# A minibinder against the CRISPR-associated endoribonuclease Cas2

The target is Cas2 from Aquificota, possibly a single domain of it, with the sequence: MAMKNWVIVYDISDNKNRLKVARILKTAGFHIQRSTFYITDMGKNQVEKLVDRLRPYLNEKTDRFFVYPVEDMEVAEGYFIKPWDIFVI

The starting design is a minibinder of 67 residues: SKDEDIEELEELLIAFAKSNDEKIFSKVIDLISRINGKPLFGIDPDDEKISKIISEFLKIKKEIKKQ

The two are predicted to dock like this:
Amino acid sequence: MAMKNWVIVYDISDNKNRLKVARILKTAGFHIQRSTFYITDMGKNQVEKLVDRLRPYLNEKTDRFFVYPVEDMEVAEGYFIKPWDIFVI
Amino acid sequence: SKDEDIEELEELLIAFAKSNDEKIFSKVIDLISRINGKPLFGIDPDDEKISKIISEFLKIKKEIKKQ
């Protein structure tokens, strides 16, 4: 199975659902910016399963959720090795 | 046209990377939705041009965080 890196960009209207989606995405990747996550080393089938876990929290009428592969793996890996919003001394 | 939309997306993503501005992000989402032709759940990553633009956005974010 070919492993890739991915970016997820989303806009979720319901605040509770948005928080739940962010919590799930944090187990798989890194929050880089407002409603944008970066995921490393995941096959397309694994990403599809992740999206399936998120579907109950996505409203087809109001929400947007997009997944794109990213091609510059070396730059992305250097950027996303650690969560940038958390420092532990 | 889609070519014009893709150029605008590149500019908006660069601006969003620098500012984290909610209004710019809203334009990014609207533009992605228009390019994909659907309002939801675009898991089909076949558009190579969008993927390259997003990769450039990541490079810009990395450079900004180094500052």
């Amino acid at each position: 199975m070919a492993m890739k890196n991915w970016v997820i960009v989303y806009d979720i209207s319901d605040n509770k659902n948005r928080l739940k989606v962010a919590r799930i995405l944090k187990t798989a990747g890194f929050h880089i910016q407002r409603s944008t996550f970066y995921i490393t080393d995941m096959g397309k089938n694994q990403v599809e399963k992740l999206v399936d876990r998120l579907r109950p929290y996505l409203n087809e009428k109001t929400d947007r959720f997009f997944v794109y592969p990213v091609e510059d793996m070396e730059v992305a890996e250097g950027y996303f090795i650690k969560p940038w919003d958390i420092f532990v001394i | 046209s889609k070519d014009e939309d893709i150029e605008e997306l590149e500019e908006l993503l660069i601006a969003f990377a620098k500012s984290n501005d909610e209004k710019i992000f809203s334009k990014v989402i609207d533009l992605i939705s228009r390019i994909n032709g659907k309002p939801l759940f675009g898991i089909d990553p076949d558009d190579e041009k969008i993927s390259k633009i997003i990769s450039e956005f990541l490079k810009i974010k990395k450079e900004i965080k180094k500052q």

The site combines hydrophobic target residues, including Val7, Val9, Phe66 and Tyr68, with a polar patch at Gln33 and Arg34. The binder's first helix and the loop after it meet this patch, while its second helix lies across target Val9 and Phe66. A long loop then passes target Glu60 and Val67, and the third helix runs from target Tyr68 towards Tyr79.

All structures and changes in binding described here are computed predictions, not measurements. Each trial mutates the parent, meaning the best design so far, and is compared with it.

## Polar contacts of the second and third helices

The first trial combines Glu22 to Gln, Asn36 to Val and Ser55 to Ile in the binder, and ranks worse than the starting design. In the parent, Glu22 rests against target Arg34, Asn36 touches target Phe66 and hydrogen-bonds to Tyr68, and Ser55 bonds to the backbone of target Glu71. Valine and isoleucine side chains cannot make such bonds, but the variant has no reliable placement on the target, and no single mutation can be blamed.

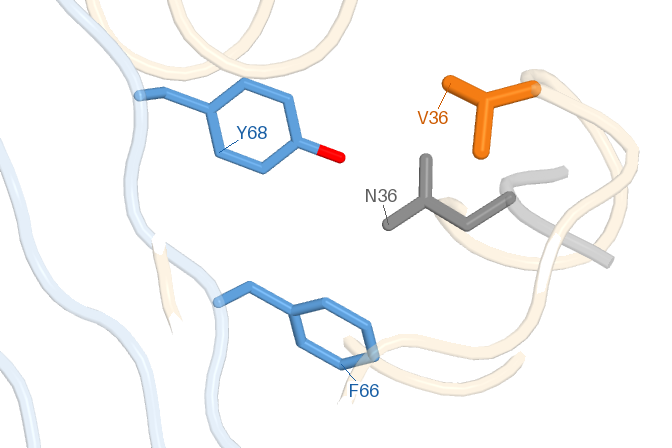
Binder Asn36 to Val is overlaid on the parent's pose near target Phe66 and Tyr68, with the old side chain gray, the new one orange and target residues blue. In every panel, a dashed line is a polar contact in that particular model; the text counts only contacts that most of the models share.

Ser51 to Ile, alone, gives a poorer predicted binder. The parent's serine, in the third helix, hydrogen-bonds to the backbone of target Pro69. Isoleucine removes the hydroxyl and adds branched bulk close to the target's main chain, which may be why the model cannot dock the variant with confidence.

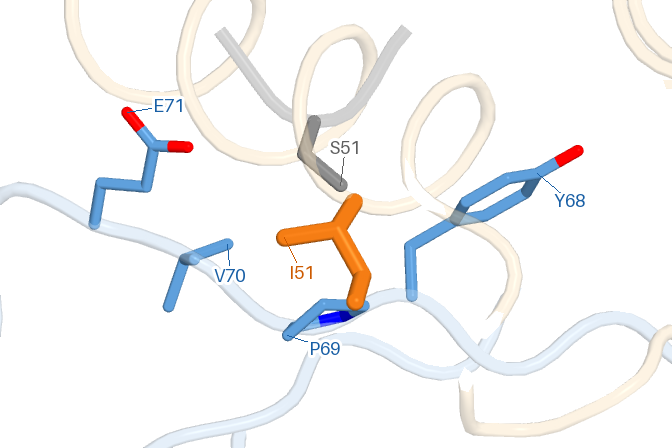
Binder Ser51 to Ile is laid onto the parent's pose beside target Tyr68, Pro69, Val70 and Glu71.

Lys61 to Leu comes out behind in the prediction. Further along the same helix, the lysine lies against target Gln33 and Tyr79 and hydrogen-bonds to the glutamine. A shorter, nonpolar side chain probably suits these neighbours less well, although the variant's pose is too uncertain to show this.

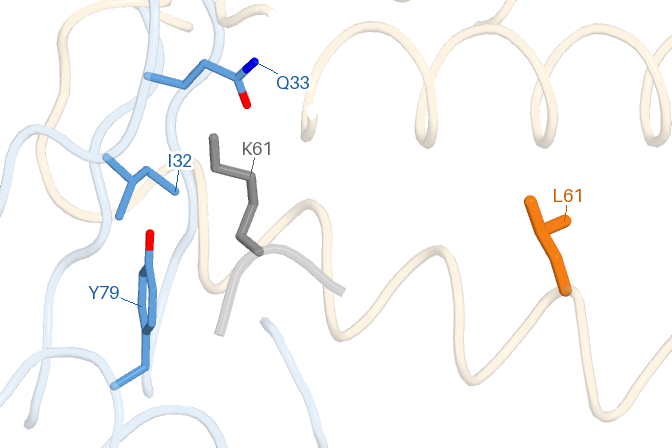
Binder Lys61 to Leu is superposed on the parent's pose with target Ile32, Gln33 and Tyr79.

## The binder's loops

With Leu40 to Pro, the modelled interface improves, and the variant becomes the parent. The leucine touches target Glu60, whereas the proline has no lasting contact with the target. The gains lie elsewhere: binder Glu22 forms a salt bridge with target Arg34, and binder Ile29 and Phe41 reach target Phe66 and Asn59, respectively. Proline restricts backbone rotation, so it may act indirectly, by holding the long loop in a favourable shape.

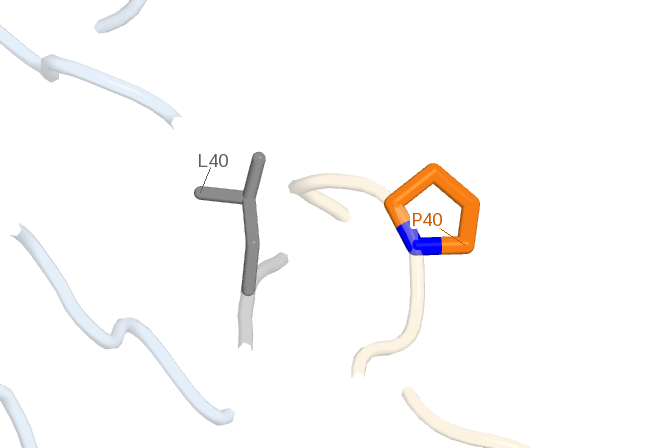
Binder Leu40 to Pro is shown with the old binder laid onto the new pose.

Asn20 to Asp ranks better and is also carried forward. In the parent, this asparagine in the first loop touches target Gln33 and hydrogen-bonds to the backbone of Arg34. Aspartate keeps that bond, packs against the arginine, bonds to it through its own backbone and forms a salt bridge with it, while binder Glu22 gives up its bridge. The likely benefit is a negative charge placed beside the target's positive one with almost no change in size.

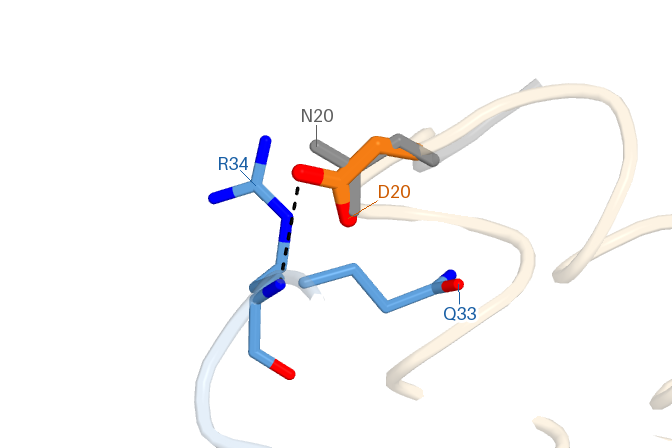
Binder Asn20 to Asp appears with target Gln33 and Arg34.

## Around target Tyr68 and Gln33

Ile50 to Thr makes the design less likely to bind, by the model. Both side chains, early in the third helix, rest on target Tyr68, so the contacts alone do not explain the result. The smaller, more polar threonine may cover the aromatic ring less effectively.

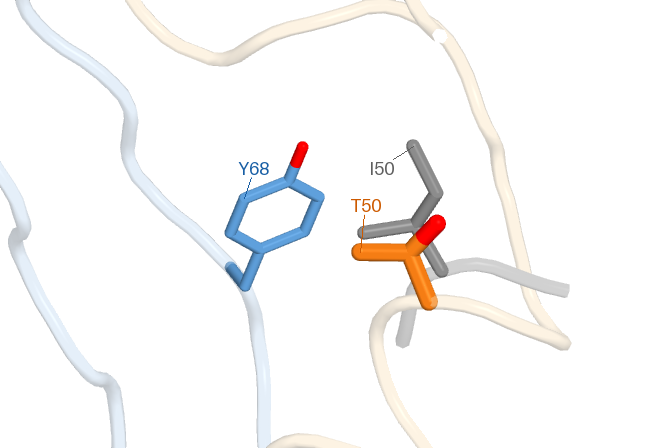
Binder Ile50 to Thr is drawn beside target Tyr68.

The next trial joins Asp44 to Tyr, Phe57 to Trp and Lys59 to Arg, and the modelled interface deteriorates. In the long loop, Tyr44 retains the main-chain hydrogen bond to target Val67 and adds packing against Phe66 and Tyr68. In the third helix, Trp57 extends beyond target Gln33 to Ile32 and Thr36, while position 59 only grazes target Met73 with either side chain. Binder Gly42 gains backbone bonds to target Phe65 and Val67, but binder Lys61 loses its bond to Gln33. Broader contact evidently need not improve the prediction, though the responsible mutation is not isolated.

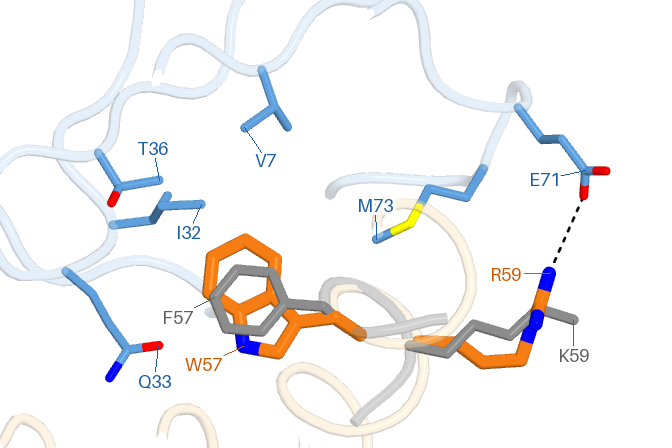
Binder Phe57 to Trp and Lys59 to Arg are shown among target Val7, Ile32, Gln33, Thr36, Glu71 and Met73.

Asn36 to His ranks below the parent. At this second-helix position, histidine preserves the hydrogen bond to target Tyr68 and adds contact with Phe66, but the binder's Ile32 no longer packs against Tyr68. The larger side chain may disturb the neighbouring hydrophobic fit.

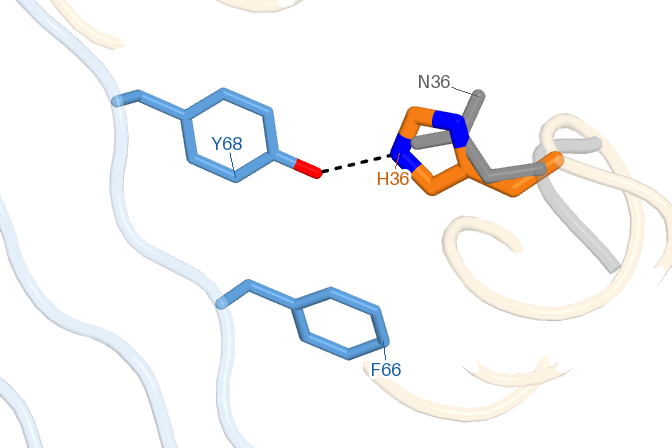
Binder Asn36 to His appears next to target Phe66 and Tyr68.

## The third helix and neighbouring contacts

Lys62 to Glu leaves the prediction about the same, and the parent is retained. The lysine hydrogen-bonds to the backbone of target Glu74 and lies against Tyr79. Glutamate keeps the tyrosine contact, touches target Val75 and bonds instead to the backbone of Ala76, while binder Phe57 gains contact with target Ile32. This stretch of the target seems to accommodate either charge.

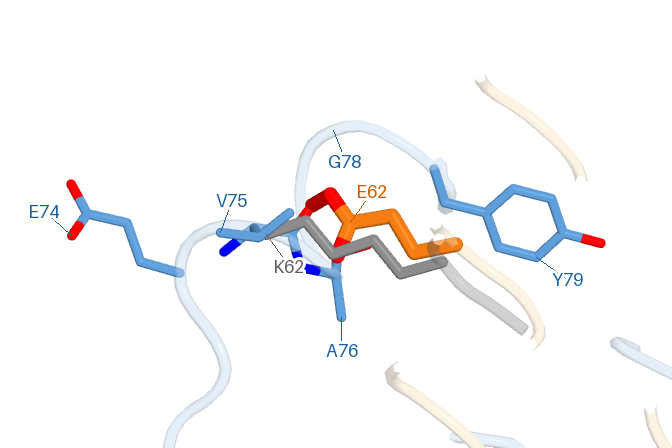
Binder Lys62 to Glu is drawn with target Glu74, Val75, Ala76 and Tyr79.

Phe57 to His comes out behind in the prediction. Packing against target Gln33 gives way to a hydrogen bond with it, while binder Lys61 loses its own bond to Gln33 and binder Asp20 its salt bridge with target Arg34. The smaller, polar ring appears to gain its bond at the expense of the surrounding interactions.

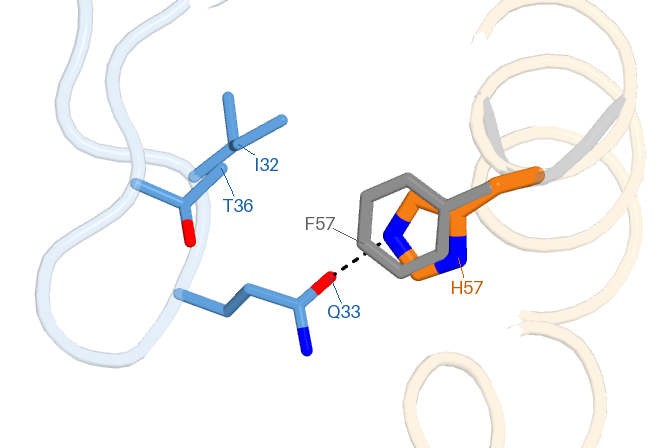
Binder Phe57 to His is shown near target Ile32, Gln33 and Thr36.

Together, Phe41 to Leu, Leu58 to His and Lys61 to Arg give a far poorer predicted binder. The parent's Phe41 sits among target Leu58, Asn59, Glu60, Asp63 and Phe65, with its backbone bonded to Arg55. The binder's own Leu58 packs against target Val7, Tyr38, Val70 and Met73, and its Lys61 bonds to target Gln33. Shrinking one hydrophobic anchor and making another polar is plausibly costly, but no trustworthy pose emerges and the effects cannot be separated.

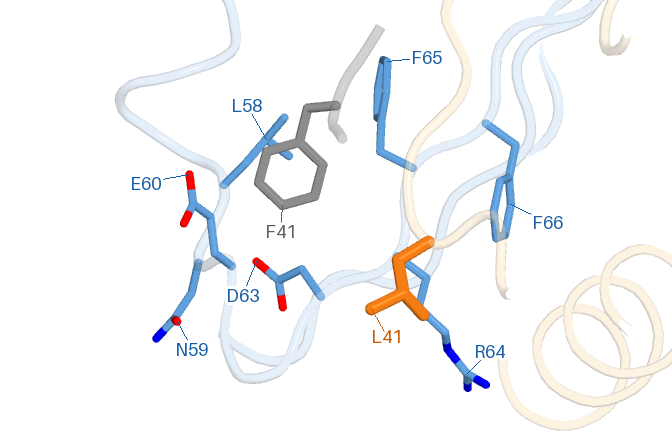
Binder Phe41 to Leu is overlaid on the parent's pose among target Leu58, Asn59, Glu60, Asp63 and Phe65.

Asp44 to Glu ranks about level with the parent and is not kept. The main-chain bond to target Val67 persists, and the longer side chain adds packing against target Phe66, Val67 and Tyr68. Binder Pro40, Asp46 and Phe57 pick up contacts with target Phe66, Pro69 and Ile32, respectively, while binder Leu58 loses target Val70. Aspartate, glutamate and tyrosine all preserve the Val67 bond, as expected of a pairing between backbones.

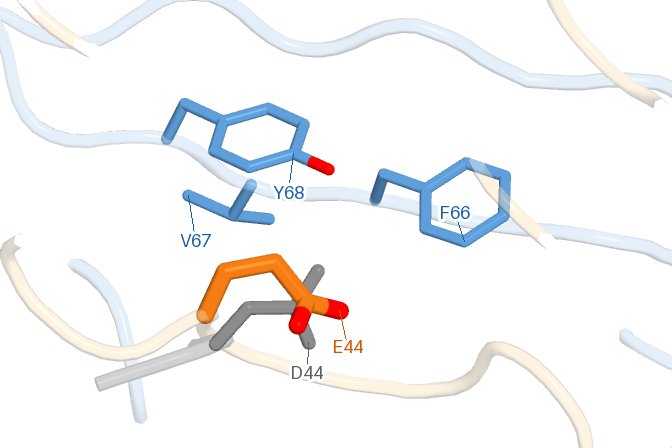
Binder Asp44 to Glu appears alongside target Phe66, Val67 and Tyr68.

When Phe16 to Ile, Lys38 to Leu and Phe57 to Met are combined, the modelled interface deteriorates sharply. Phe16, in the first helix, packs against target Gln33 and Arg34 and bonds to Gln33 through its backbone, whereas isoleucine only brushes the glutamine. Loop position 38 has no stable target contact before or after, and Met57 still touches Gln33. Although binder Ser33 gains a bond to target Arg64, binder Asp20 loses its salt bridge, packing and backbone bond with Arg34. This suggests that the Phe16 ring supports the first loop's hold on the target, but the trial does not isolate it.

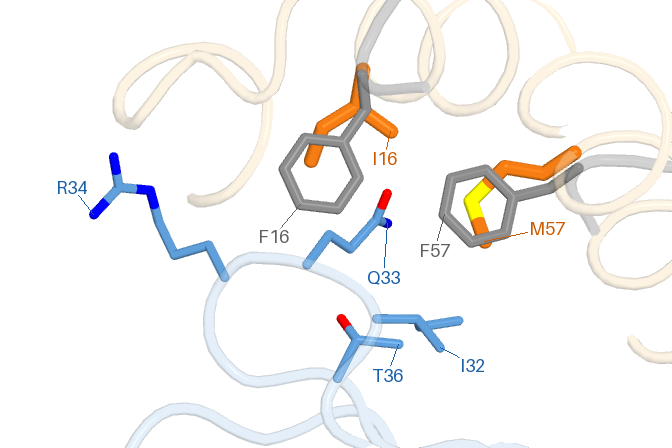
Binder Phe16 to Ile and Phe57 to Met are drawn with target Ile32, Gln33, Arg34 and Thr36.

Lys62 to Pro ranks worse. The lysine's contacts with target Glu74 and Tyr79 disappear without steady replacements, and binder Lys65 also leaves Tyr79. Since glutamate is tolerated here, the likelier cause is not the lost charge but proline's tendency to distort a helix.

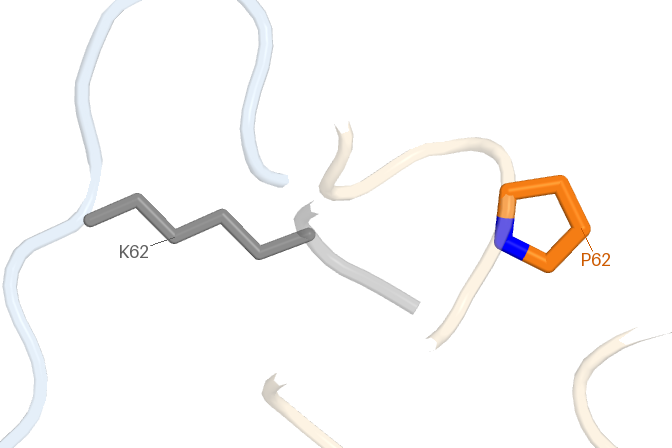
Binder Lys62 to Pro is shown with the old binder superposed on the new pose.

Ser51 to Thr is less likely to bind than the parent, by the model. Threonine retains a hydroxyl yet loses the bond to the backbone of target Pro69, and only skims target Tyr68 to Glu71. New contacts from binder Asp44 to target Phe66 and Val67, and from binder Leu58 to target Phe80, do not compensate. As with isoleucine, there may be too little room for a branched side chain.

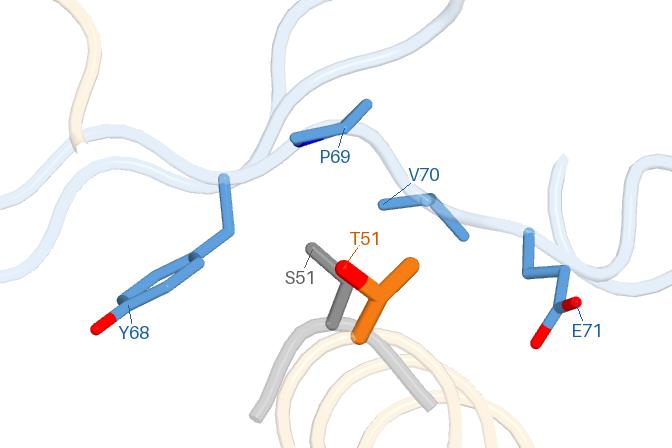
Binder Ser51 to Thr appears beside target Tyr68, Pro69, Val70 and Glu71.

Lys62 to Arg makes little difference to the prediction, so the lysine stays. Arginine exchanges the contacts with target Glu74 and Tyr79 for packing against Met73, which suggests that no particular partner is essential at this position.

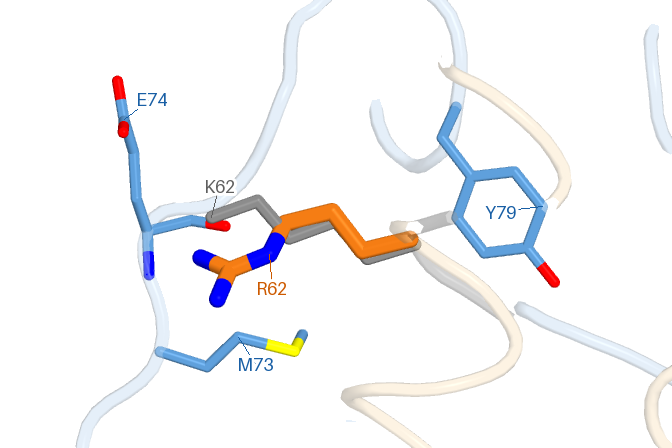
Binder Lys62 to Arg is drawn near target Met73, Glu74 and Tyr79.

The combination of Ile54 to Phe, Phe57 to Tyr and Lys65 to Arg comes out far ahead in the prediction and becomes the parent. Phe54 keeps the isoleucine's contacts with target Val7 and Tyr68 and reaches Val9 in place of Val70. Tyr57 trades packing on target Gln33 for a hydrogen bond to it and lies against target Ile32 and Thr36. Arg65 makes only glancing contact around target Tyr79, where the lysine packs. Elsewhere, binder Asp20 bonds to target Gln33, binder Asp44 meets target Phe66 and binder Lys59 forms a salt bridge with target Glu71, while binder Leu58 loses target Val7. Fuller hydrophobic packing at 54 and a ring that both packs and bonds at 57 are plausible causes, but neither is tested alone.

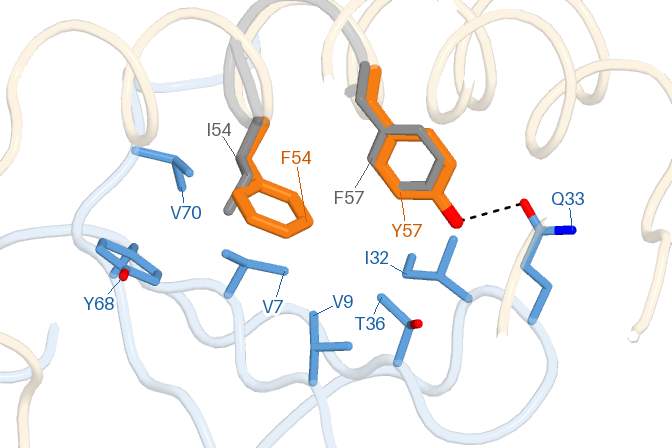
Binder Ile54 to Phe and Phe57 to Tyr are shown among target Val7, Val9, Ile32, Gln33, Thr36, Tyr68 and Val70.

Ser51 to Asp ranks far worse than this parent. Aspartate touches target Pro69 without the serine's hydrogen bond. Binder Tyr57 and Lys61 lose contact with target Ile32 and the bridge from binder Lys59 to target Glu71 breaks, although binder Ser33 now meets target Arg64. A carboxylate cannot donate a hydrogen bond to a backbone carbonyl, and its bulk and charge may shift the third helix.

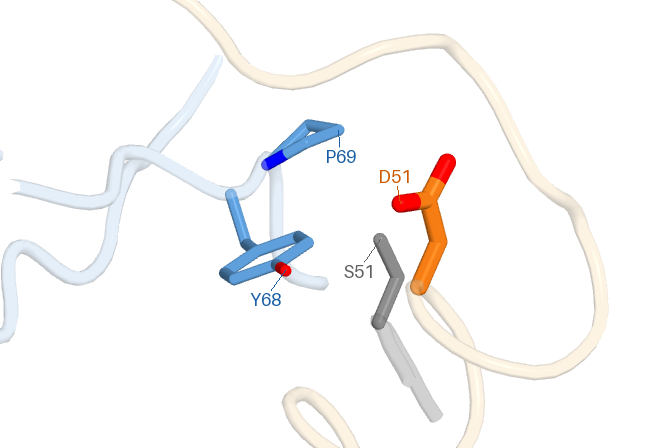
Binder Ser51 to Asp appears with target Tyr68 and Pro69.

## The interface as a whole

The best design carries Asn20 to Asp, Leu40 to Pro, Ile54 to Phe, Phe57 to Tyr and Lys65 to Arg. It ranks far better than the starting design, and its interface is predicted with confidence. Its sequence is: SKDEDIEELEELLIAFAKSDDEKIFSKVIDLISRINGKPPFGIDPDDEKISKIFSEYLKIKKEIRKQ

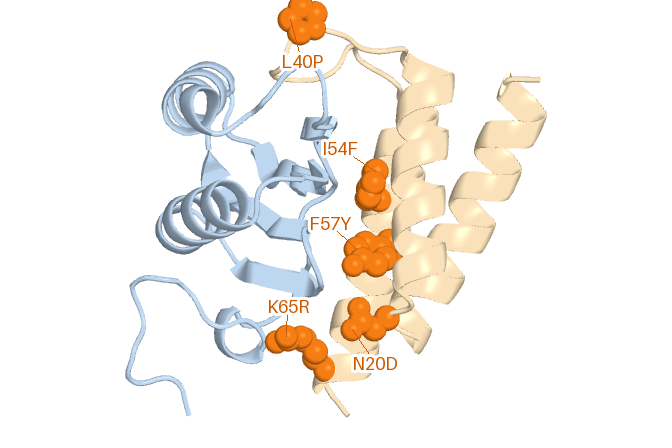
The whole complex is shown with the target pale blue, the binder pale orange and the side chains that differ from the start as orange spheres.

The predictions favour a binder that covers the target's hydrophobic surface while engaging its Gln33 and Arg34. On the binder, Phe25, Ile29, Ile32, Phe41, Ile43, Ile50, Phe54 and Leu58 supply the nonpolar packing, though of these only Ile50 is tested alone. The polar patch is best met by aspartate at 20, accompanied by phenylalanine at 16, tyrosine at 57 and lysine at 61, with the evidence for Tyr57 tied to Phe54 and Arg65. Small hydrogen-bonding side chains suit positions 36 and 51, where asparagine and serine outrank every replacement tried. Proline is favoured at loop position 40, position 44 accepts either acidic residue, and position 62 takes either charge.

The predictions argue against added bulk or charge at binder position 51, threonine at 50, histidine at 36 or 57, leucine at 61 and proline within the helix at 62. Less directly, they also caution against shrinking the binder's Phe16 or Phe41, or making its Leu58 polar.